# Fitting a minibinder to a YtkA-like domain

The binder covers a stretch of beta strands and neighbouring loops on its target, a YtkA-like domain-containing protein from Bacillaceae. This surface mixes methionines and aromatic rings with charged and polar side chains.

Target sequence: MGGNIMRKLTNMIMTSFLFFFVSACQSPSSHHEHMKGQEEFLDVSVKLNPKEIEAGVSFSIQLHITQMDNDINHADDVRIDVWKDGEESEKETYEATYDGKGMYVVDLMLEESGSYKVMYHVTAKEQHVMNEVPLTVQEGN

Starting binder, 79 residues: MEEKVEELIAALGSDNESVSQFLQFMPVEETVELFIRVIKKYRENSKSPVFQNAVKWLKWYVDYFPEFRELAEDVLAEV

The two are predicted to dock like this:
């Protein structure tokens, strides 16, 4: 009864891809850049000002872009798309303005209340960060 | 490689943050090709969240990187 335990062991020994990668052994005493991945991830924090958005009232979408808690002051591209739920074909694109201290800001006003989506696009530090966040617009007074 | 396809499928079945993190360091052309592979793999399961999300993400990518739109046009024409 040949169990398939050998396949499991083979997979653990199949570090040959890592060996090809570590076959960048042109400097095996090397700098070990392999530990930088998590620490190099950009962090994008999205906030609204004000927190409660009303139809017909101007507000800002603020992206704080950091790497290891250090502000990213020179992002290559920061844009957002905004659309009402179910109306993505009607999306509007805004380029963010750098406001210092790693802050990238879009000022806008939405005329209709309802549920919206915001898709942000950040290119910086050779990374592309794209994600979608919900936005709720309350009825105006 | 199929390993990347399976990792992307898992992320597409999880949440947008997982997809974003998986793609964050990946070359755009490779990303577009991976989404095409997922869409083709799920062609018979078009109601699956994996399929729907893959189509959504591919459209977002070729809108943002229009130089890769031609690569995706045949697949997107079918959806």
């Amino acid at each position: 009864m040949g169990g398939n335990i050998m396949r499991k062991l083979t997979n653990m020994i199949m570090t040959s891809f890592l060996f090809f990668f570590v076959s960048a052994c042109q400097s095996p005493s090397s700098h070990h850049e392999h530990m930088k991945g998590q620490e190099e991830f950009l962090d994008v924090s999205v906030k609204l000002n004000p927190k409660e958005i009303e139809a017909g009232v101007s507000f800002s979408i603020q992206l704080h872009i950091t790497q290891m808690d250090n502000d990213i002051n020179h992002a290559d591209d920061v844009r957002i798309d905004v659309w009402k739920d179910g109306e993505e074909s009607e999306k509007e694109t805004y380029e963010a303005t750098y406001d210092g201290k790693g802050m990238y800001v879009v000022d806008l006003m939405l005329e209709e209340s309802g549920s919206y989506k915001v898709m942000y696009h950040v290119t910086a530090k050779e990374q592309h960060v794209m994600n979608e966040v919900p936005l709720t617009v309350q009825e105006g007074n | 490689m199929e390993e990347k396809v399976e990792e992307l499928i898992a992320a597409l079945g999880s949440d947008n943050e997982s997809v974003s993190q998986f793609l964050q360091f990946m070359p755009v052309e490779e990303t577009v090709e991976l989404f095409i592979r997922v869409i083709k793999k799920y062609r018979e399961n078009s109601k699956s969240p994996v399929f729907q999300n893959a189509v959504k993400w591919l459209k977002w990518y070729v809108d943002y990187f229009p130089e890769f739109r031609e690569l995706a046009e045949d697949v997107l024409a079918e959806v």

All structures and binding outcomes here are computed predictions, not measurements. Each trial makes one change to the baseline, the best design so far.

## Trial 1: Q21R

Problem: Briefly, what does Q21R do to binding?

Solution: It greatly improves predicted binding. In binder helix 2, glutamine rests against target F41. Arginine keeps that contact, adding a hydrogen bond to the target's L42 backbone and a salt bridge with D43. Its reach and positive charge probably explain the gain. Q21R joins the baseline.

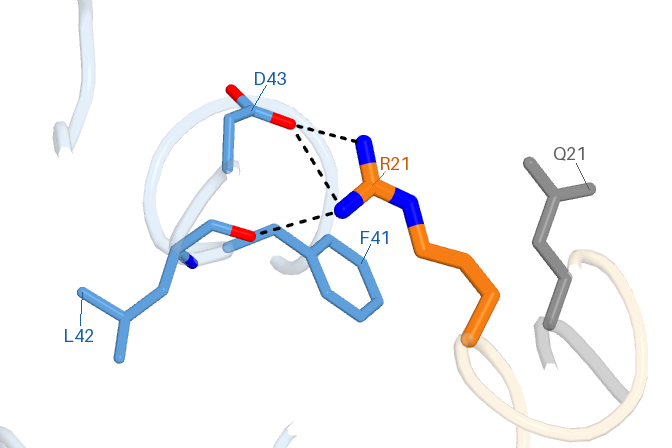
Q21R, with the old side chain gray, the new one orange, and target F41, L42 and D43 blue. Each close-up shows one of several predicted models, with close polar atoms joined by dashes; some don't hold up in repeat predictions, and the text doesn't count them.

## Trial 2: Q24W

Problem: Is Q24W something I'd regret ordering?

Solution: Probably; predicted binding gets much worse. This helix 2 glutamine lies against target F41, Q127 and V129, and hydrogen-bonds to Q127 and the backbones of L42 and H128. Tryptophan may be too bulky here, but the variant cannot be placed reliably, so its contacts are unknown.

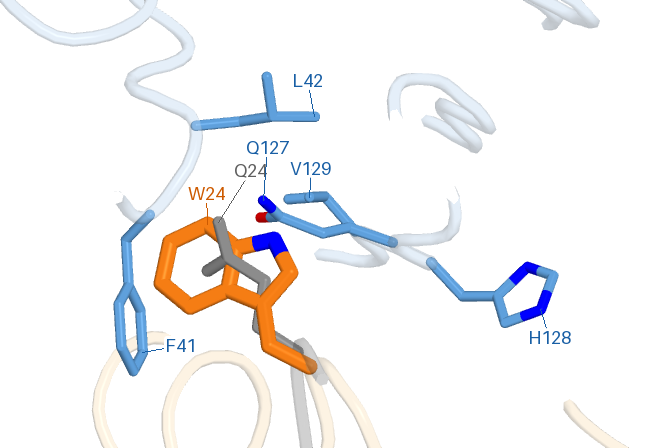
Q24W with target F41, L42, Q127, H128 and V129.

## Trial 3: L23Y

Problem: Does L23Y improve complementarity with the target?

Solution: No, modelled binding worsens sharply. Leucine, in helix 2, only grazes target H128. Tyrosine presses against it and hydrogen-bonds to the target's M130 backbone. These added contacts do not explain the loss.

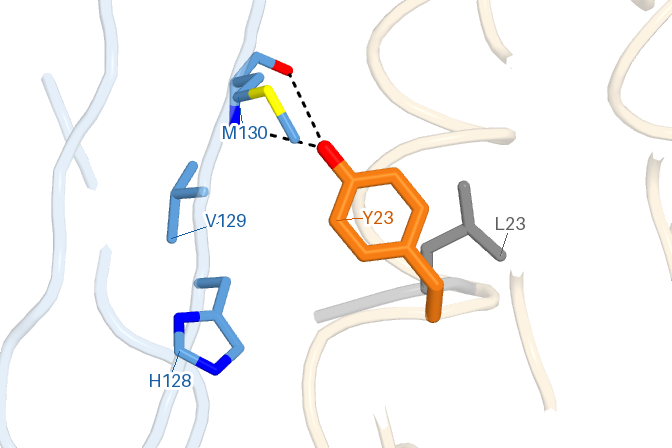
L23Y with target H128, V129 and M130.

## Trial 4: Q24N

Problem: In short, how does Q24N affect binding?

Solution: It badly impairs predicted binding. Asparagine keeps the bonds to target Q127 and H128 but loses L42 and V129, and binder R21 also loses its bond to target L42. The same amide, on a side chain one carbon shorter, apparently cannot span the site.

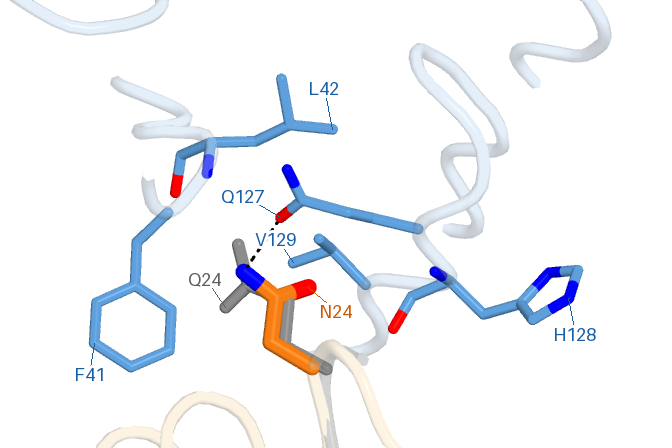
Q24N with target F41, L42, Q127, H128 and V129.

## Trial 5: F65Y

Problem: Would I regret ordering F65Y?

Solution: Not really; computed binding is about the same. This loop phenylalanine touches target H128 and M130. Tyrosine adds a hydrogen bond to H128 but leaves M130, while binder D63 comes near the like-charged target D81. The effects may cancel, and the baseline keeps F65.

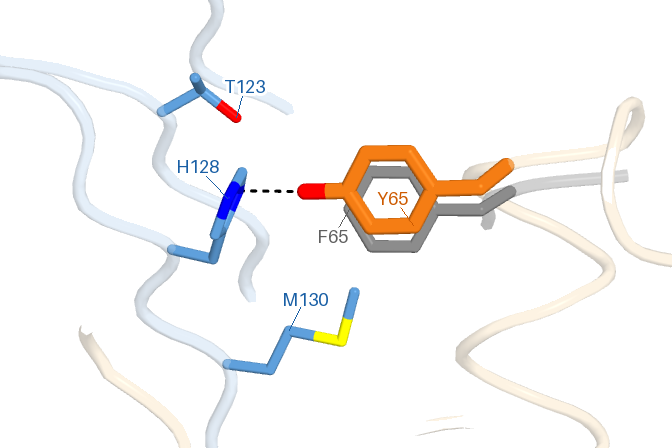
F65Y with target T123, H128 and M130.

## Trial 6: F25K

Problem: Does F25K make a better match for the target?

Solution: Yes, predicted binding improves. In the loop after helix 2, phenylalanine leans on target E40, F41 and Q127. Lysine retains the latter two and hydrogen-bonds to the target's E39 backbone. A long side chain with a positive tip plausibly suits this acidic stretch. F25K is carried forward.

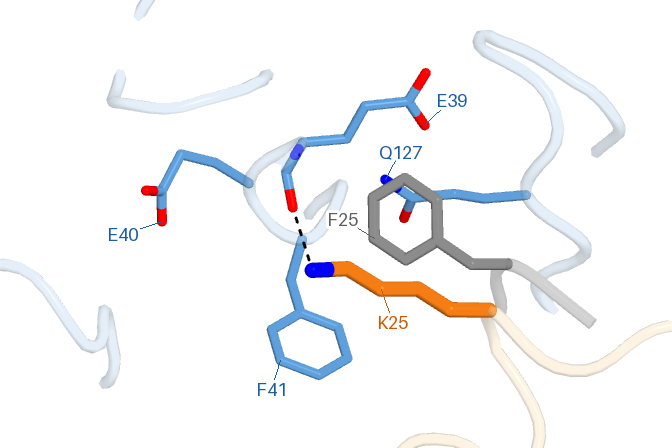
F25K with target E39, E40, F41 and Q127.

## Trial 7: Q24F

Problem: Briefly, Q24F and binding?

Solution: Predicted binding falls steeply. Phenylalanine meets target G37, E40, F41 and Q127 but makes none of glutamine's hydrogen bonds. The binder shifts, and although its K25 gains a salt bridge with target E40, its E17 and R21 lose their polar links. Packing seems a poor substitute for the amide.

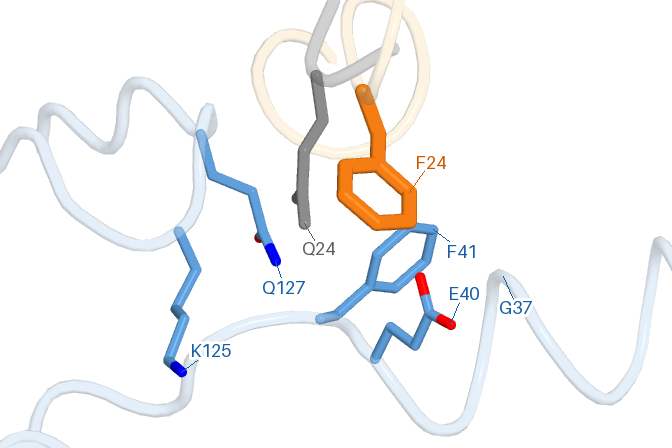
Q24F with target G37, E40, F41 and Q127, the old binder overlaid on the new pose.

## Trial 8: K25A

Problem: Is K25A an order I'd regret?

Solution: Probably; modelled binding is far weaker. Alanine still touches target F41, but the E39 bond and Q127 contact disappear and the binder moves. A methyl group is presumably too short to hold this edge.

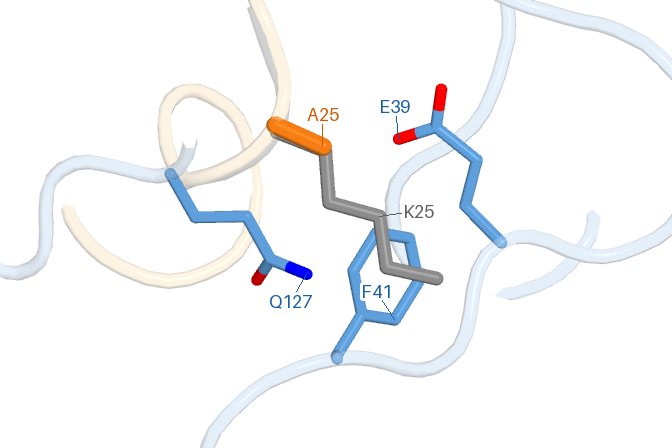
K25A with target E39, F41 and Q127, the old binder overlaid on the new pose.

## Trial 9: S20I

Problem: Does S20I improve the fit at the interface?

Solution: No, predicted binding worsens greatly. Serine, in helix 2, hydrogen-bonds to the target's M130 backbone. Isoleucine instead sits against target N131, the binder shifts, and binder E17 loses its bond to N131. The site seems to suit a small polar residue.

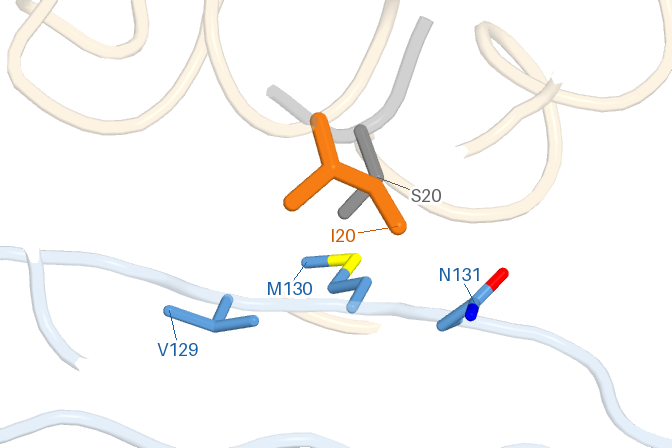
S20I with target V129, M130 and N131.

## Trial 10: Y64R

Problem: In brief, what does Y64R mean for binding?

Solution: It impairs predicted binding. Tyrosine, in helix 4, hydrogen-bonds to target D77 and T123 and lies against R79, H121 and M130. Arginine keeps the packing and forms a salt bridge with D77, but loses the T123 bond and brings positive charge near R79. Those costs probably outweigh the bridge.

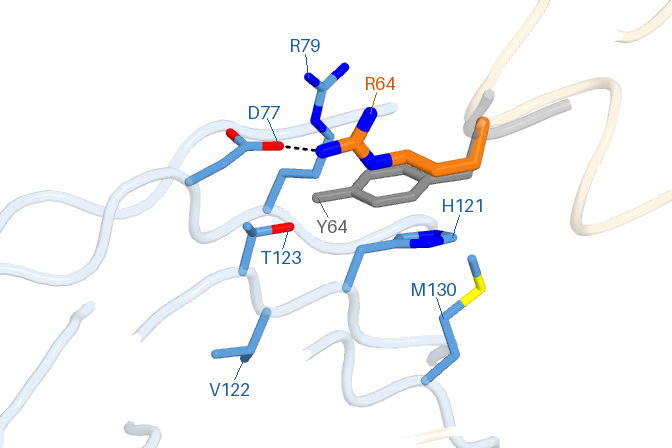
Y64R with target D77, R79, H121, T123 and M130.

## Trial 11: V28P

Problem: Would I be sorry to have ordered V28P?

Solution: No, it improves computed binding. Valine, in helix 3, rests on target H128, which proline only brushes. Elsewhere, binder L23 gains contact with target M130, and binder W57 with target N131. Proline's rigid ring may help the helices settle against the target. V28P enters the baseline.

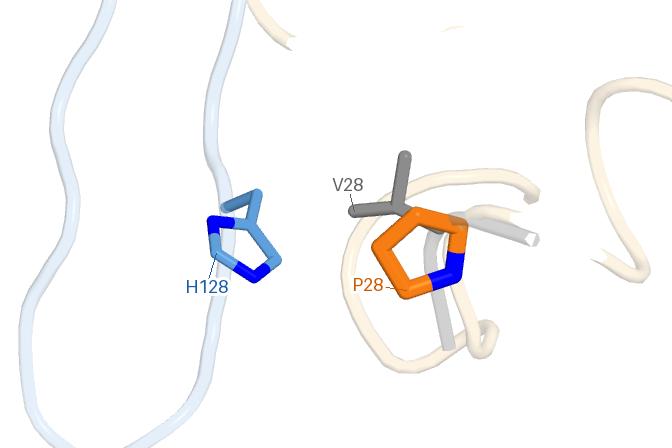
V28P with target H128.

## Trial 12: E17N

Problem: Does E17N improve complementarity?

Solution: No, predicted binding is essentially unchanged. Both residues hydrogen-bond from helix 2 to target N131, suggesting that the negative charge is dispensable. The baseline retains E17.

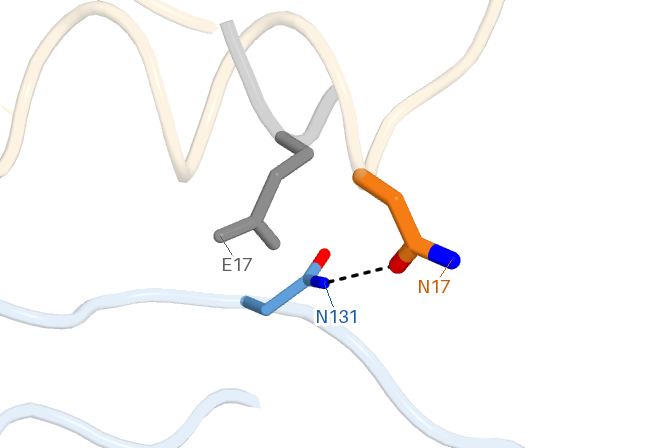
E17N with target N131.

## Trial 13: L23E

Problem: Briefly, how does binding respond to L23E?

Solution: It is predicted to suffer badly. Leucine now nestles against target M130. Glutamate trades that for hydrogen bonds to target H128 and the M130 backbone, and the binder repositions. As with tyrosine, a polar group reaching for this backbone may disturb the surrounding fit.

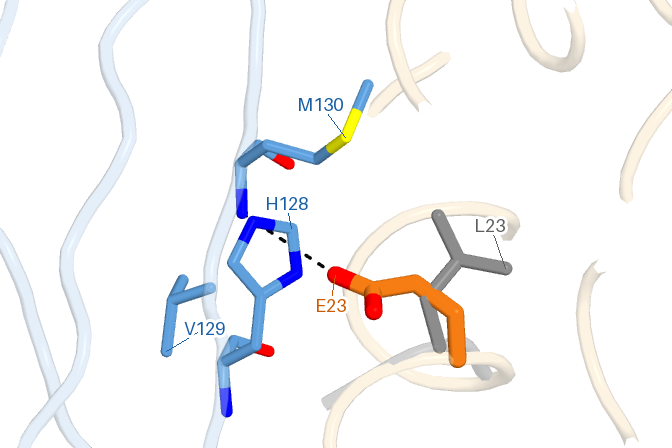
L23E with target H128, V129 and M130, the old binder overlaid on the new pose.

## Trial 14: K25N

Problem: Is K25N something I'd regret ordering?

Solution: Probably; expected binding gets much worse. Asparagine preserves the contacts with target F41 and Q127 but misses the E39 backbone, which suggests that lysine's reach or charge matters.

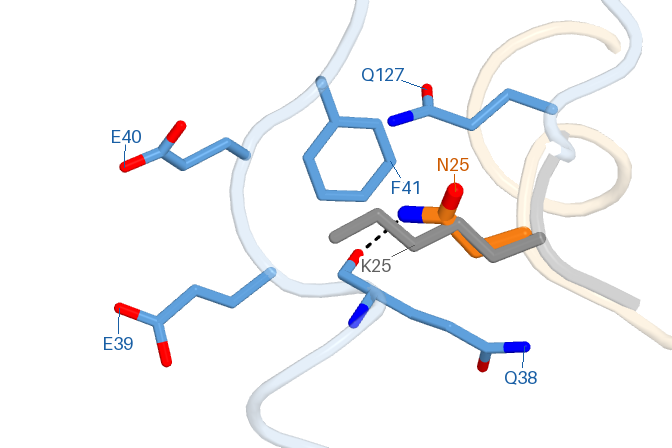
K25N with target E39, F41 and Q127.

## Trial 15: K25A

Problem: Does K25A improve the fit now that the baseline carries P28?

Solution: No, modelled binding again drops sharply. Alanine loses target E39 and Q127 and scarcely reaches F41. The proline apparently cannot make up for removing lysine.

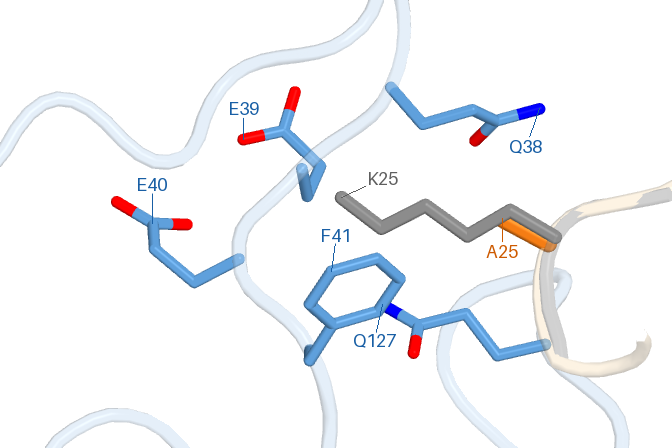
K25A with target E39, F41 and Q127.

## Trial 16: W60H

Problem: In short, W60H and binding?

Solution: Predicted binding improves. Tryptophan, in helix 4, hydrogen-bonds to target E88 and touches M119 and E132. Histidine gives up E132 but fits among target W83, E88, K91 and M119, hydrogen-bonding to both E88 and K91. Binder K56 gains a salt bridge with target E132, though some packing elsewhere is lost. The smaller ring, able to donate and accept hydrogen bonds, may better suit this patch of mixed charge. W60H is kept.

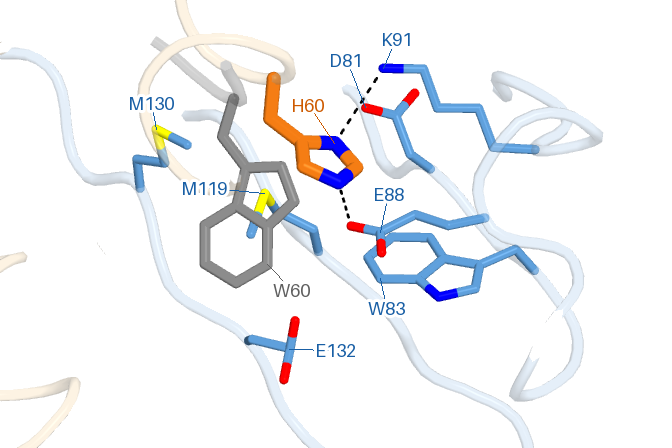
W60H with target W83, E88, K91, M119 and E132.

## Trial 17: K25Y

Problem: Would I regret ordering K25Y?

Solution: Probably; computed binding is far worse. Tyrosine keeps contact with target F41 and Q127 and hydrogen-bonds to Q127 and the E40 backbone, while binder Y64 rearranges its bonds. The new links seem unable to replace lysine's charge or its bond to target E39.

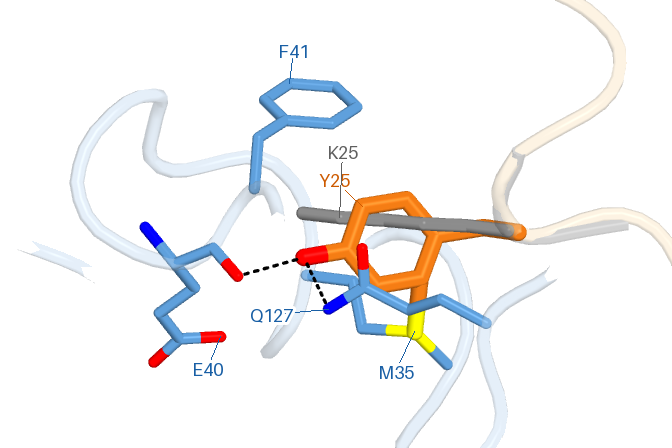
K25Y with target E40, F41 and Q127, the old binder overlaid on the new pose.

## Trial 18: S20N

Problem: Does S20N make the interface more complementary?

Solution: No, predicted binding worsens greatly. Asparagine keeps the bond to the target's M130 backbone but leans on V129 instead of N131. Binder K56 and H60 also lose packing against target E88 and K91, respectively. Together with S20I, this suggests that small size matters even when the bond survives.

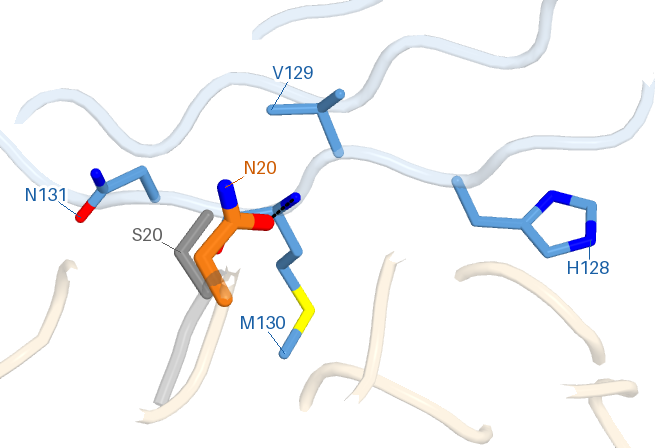
S20N with target V129, M130 and N131.

## The resulting design

The best design carries Q21R, F25K, V28P and W60H. It is predicted to bind far better than the start, with a confidently modelled interface.

Final sequence: MEEKVEELIAALGSDNESVSRFLQKMPPEETVELFIRVIKKYRENSKSPVFQNAVKWLKHYVDYFPEFRELAEDVLAEV

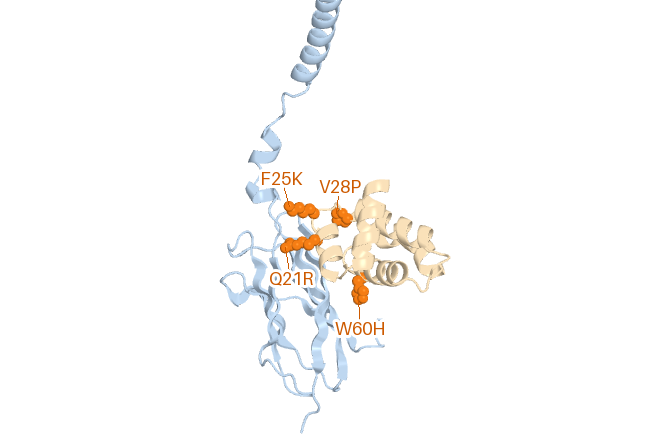
The final complex, with the target pale blue, the binder pale orange and the side chains that differ from the start as orange spheres.

## What this target wants

Along binder helix 2 and the following loop, the predictions favor side chains of the right length to hydrogen-bond with the target's backbone. Small S20 meets target M130, Q24 spans target L42 and Q127, R21 reaches target L42 and pairs with D43, and K25 extends to target E39. Position 17 accepts either glutamate or asparagine opposite target N131.

Elsewhere on the binder, they favor nonpolar leucine at 23, proline at 28, a compact polar histidine at 60 between target E88 and K91, and tyrosine at 64 bonding to target D77 and T123. Either phenylalanine or tyrosine serves at 65.

The predictions argue against enlarging binder S20, shortening Q24 or making it aromatic, replacing K25, putting polar groups at 23, or placing positive charge beside target R79. An added hydrogen bond alone is no assurance of better predicted binding.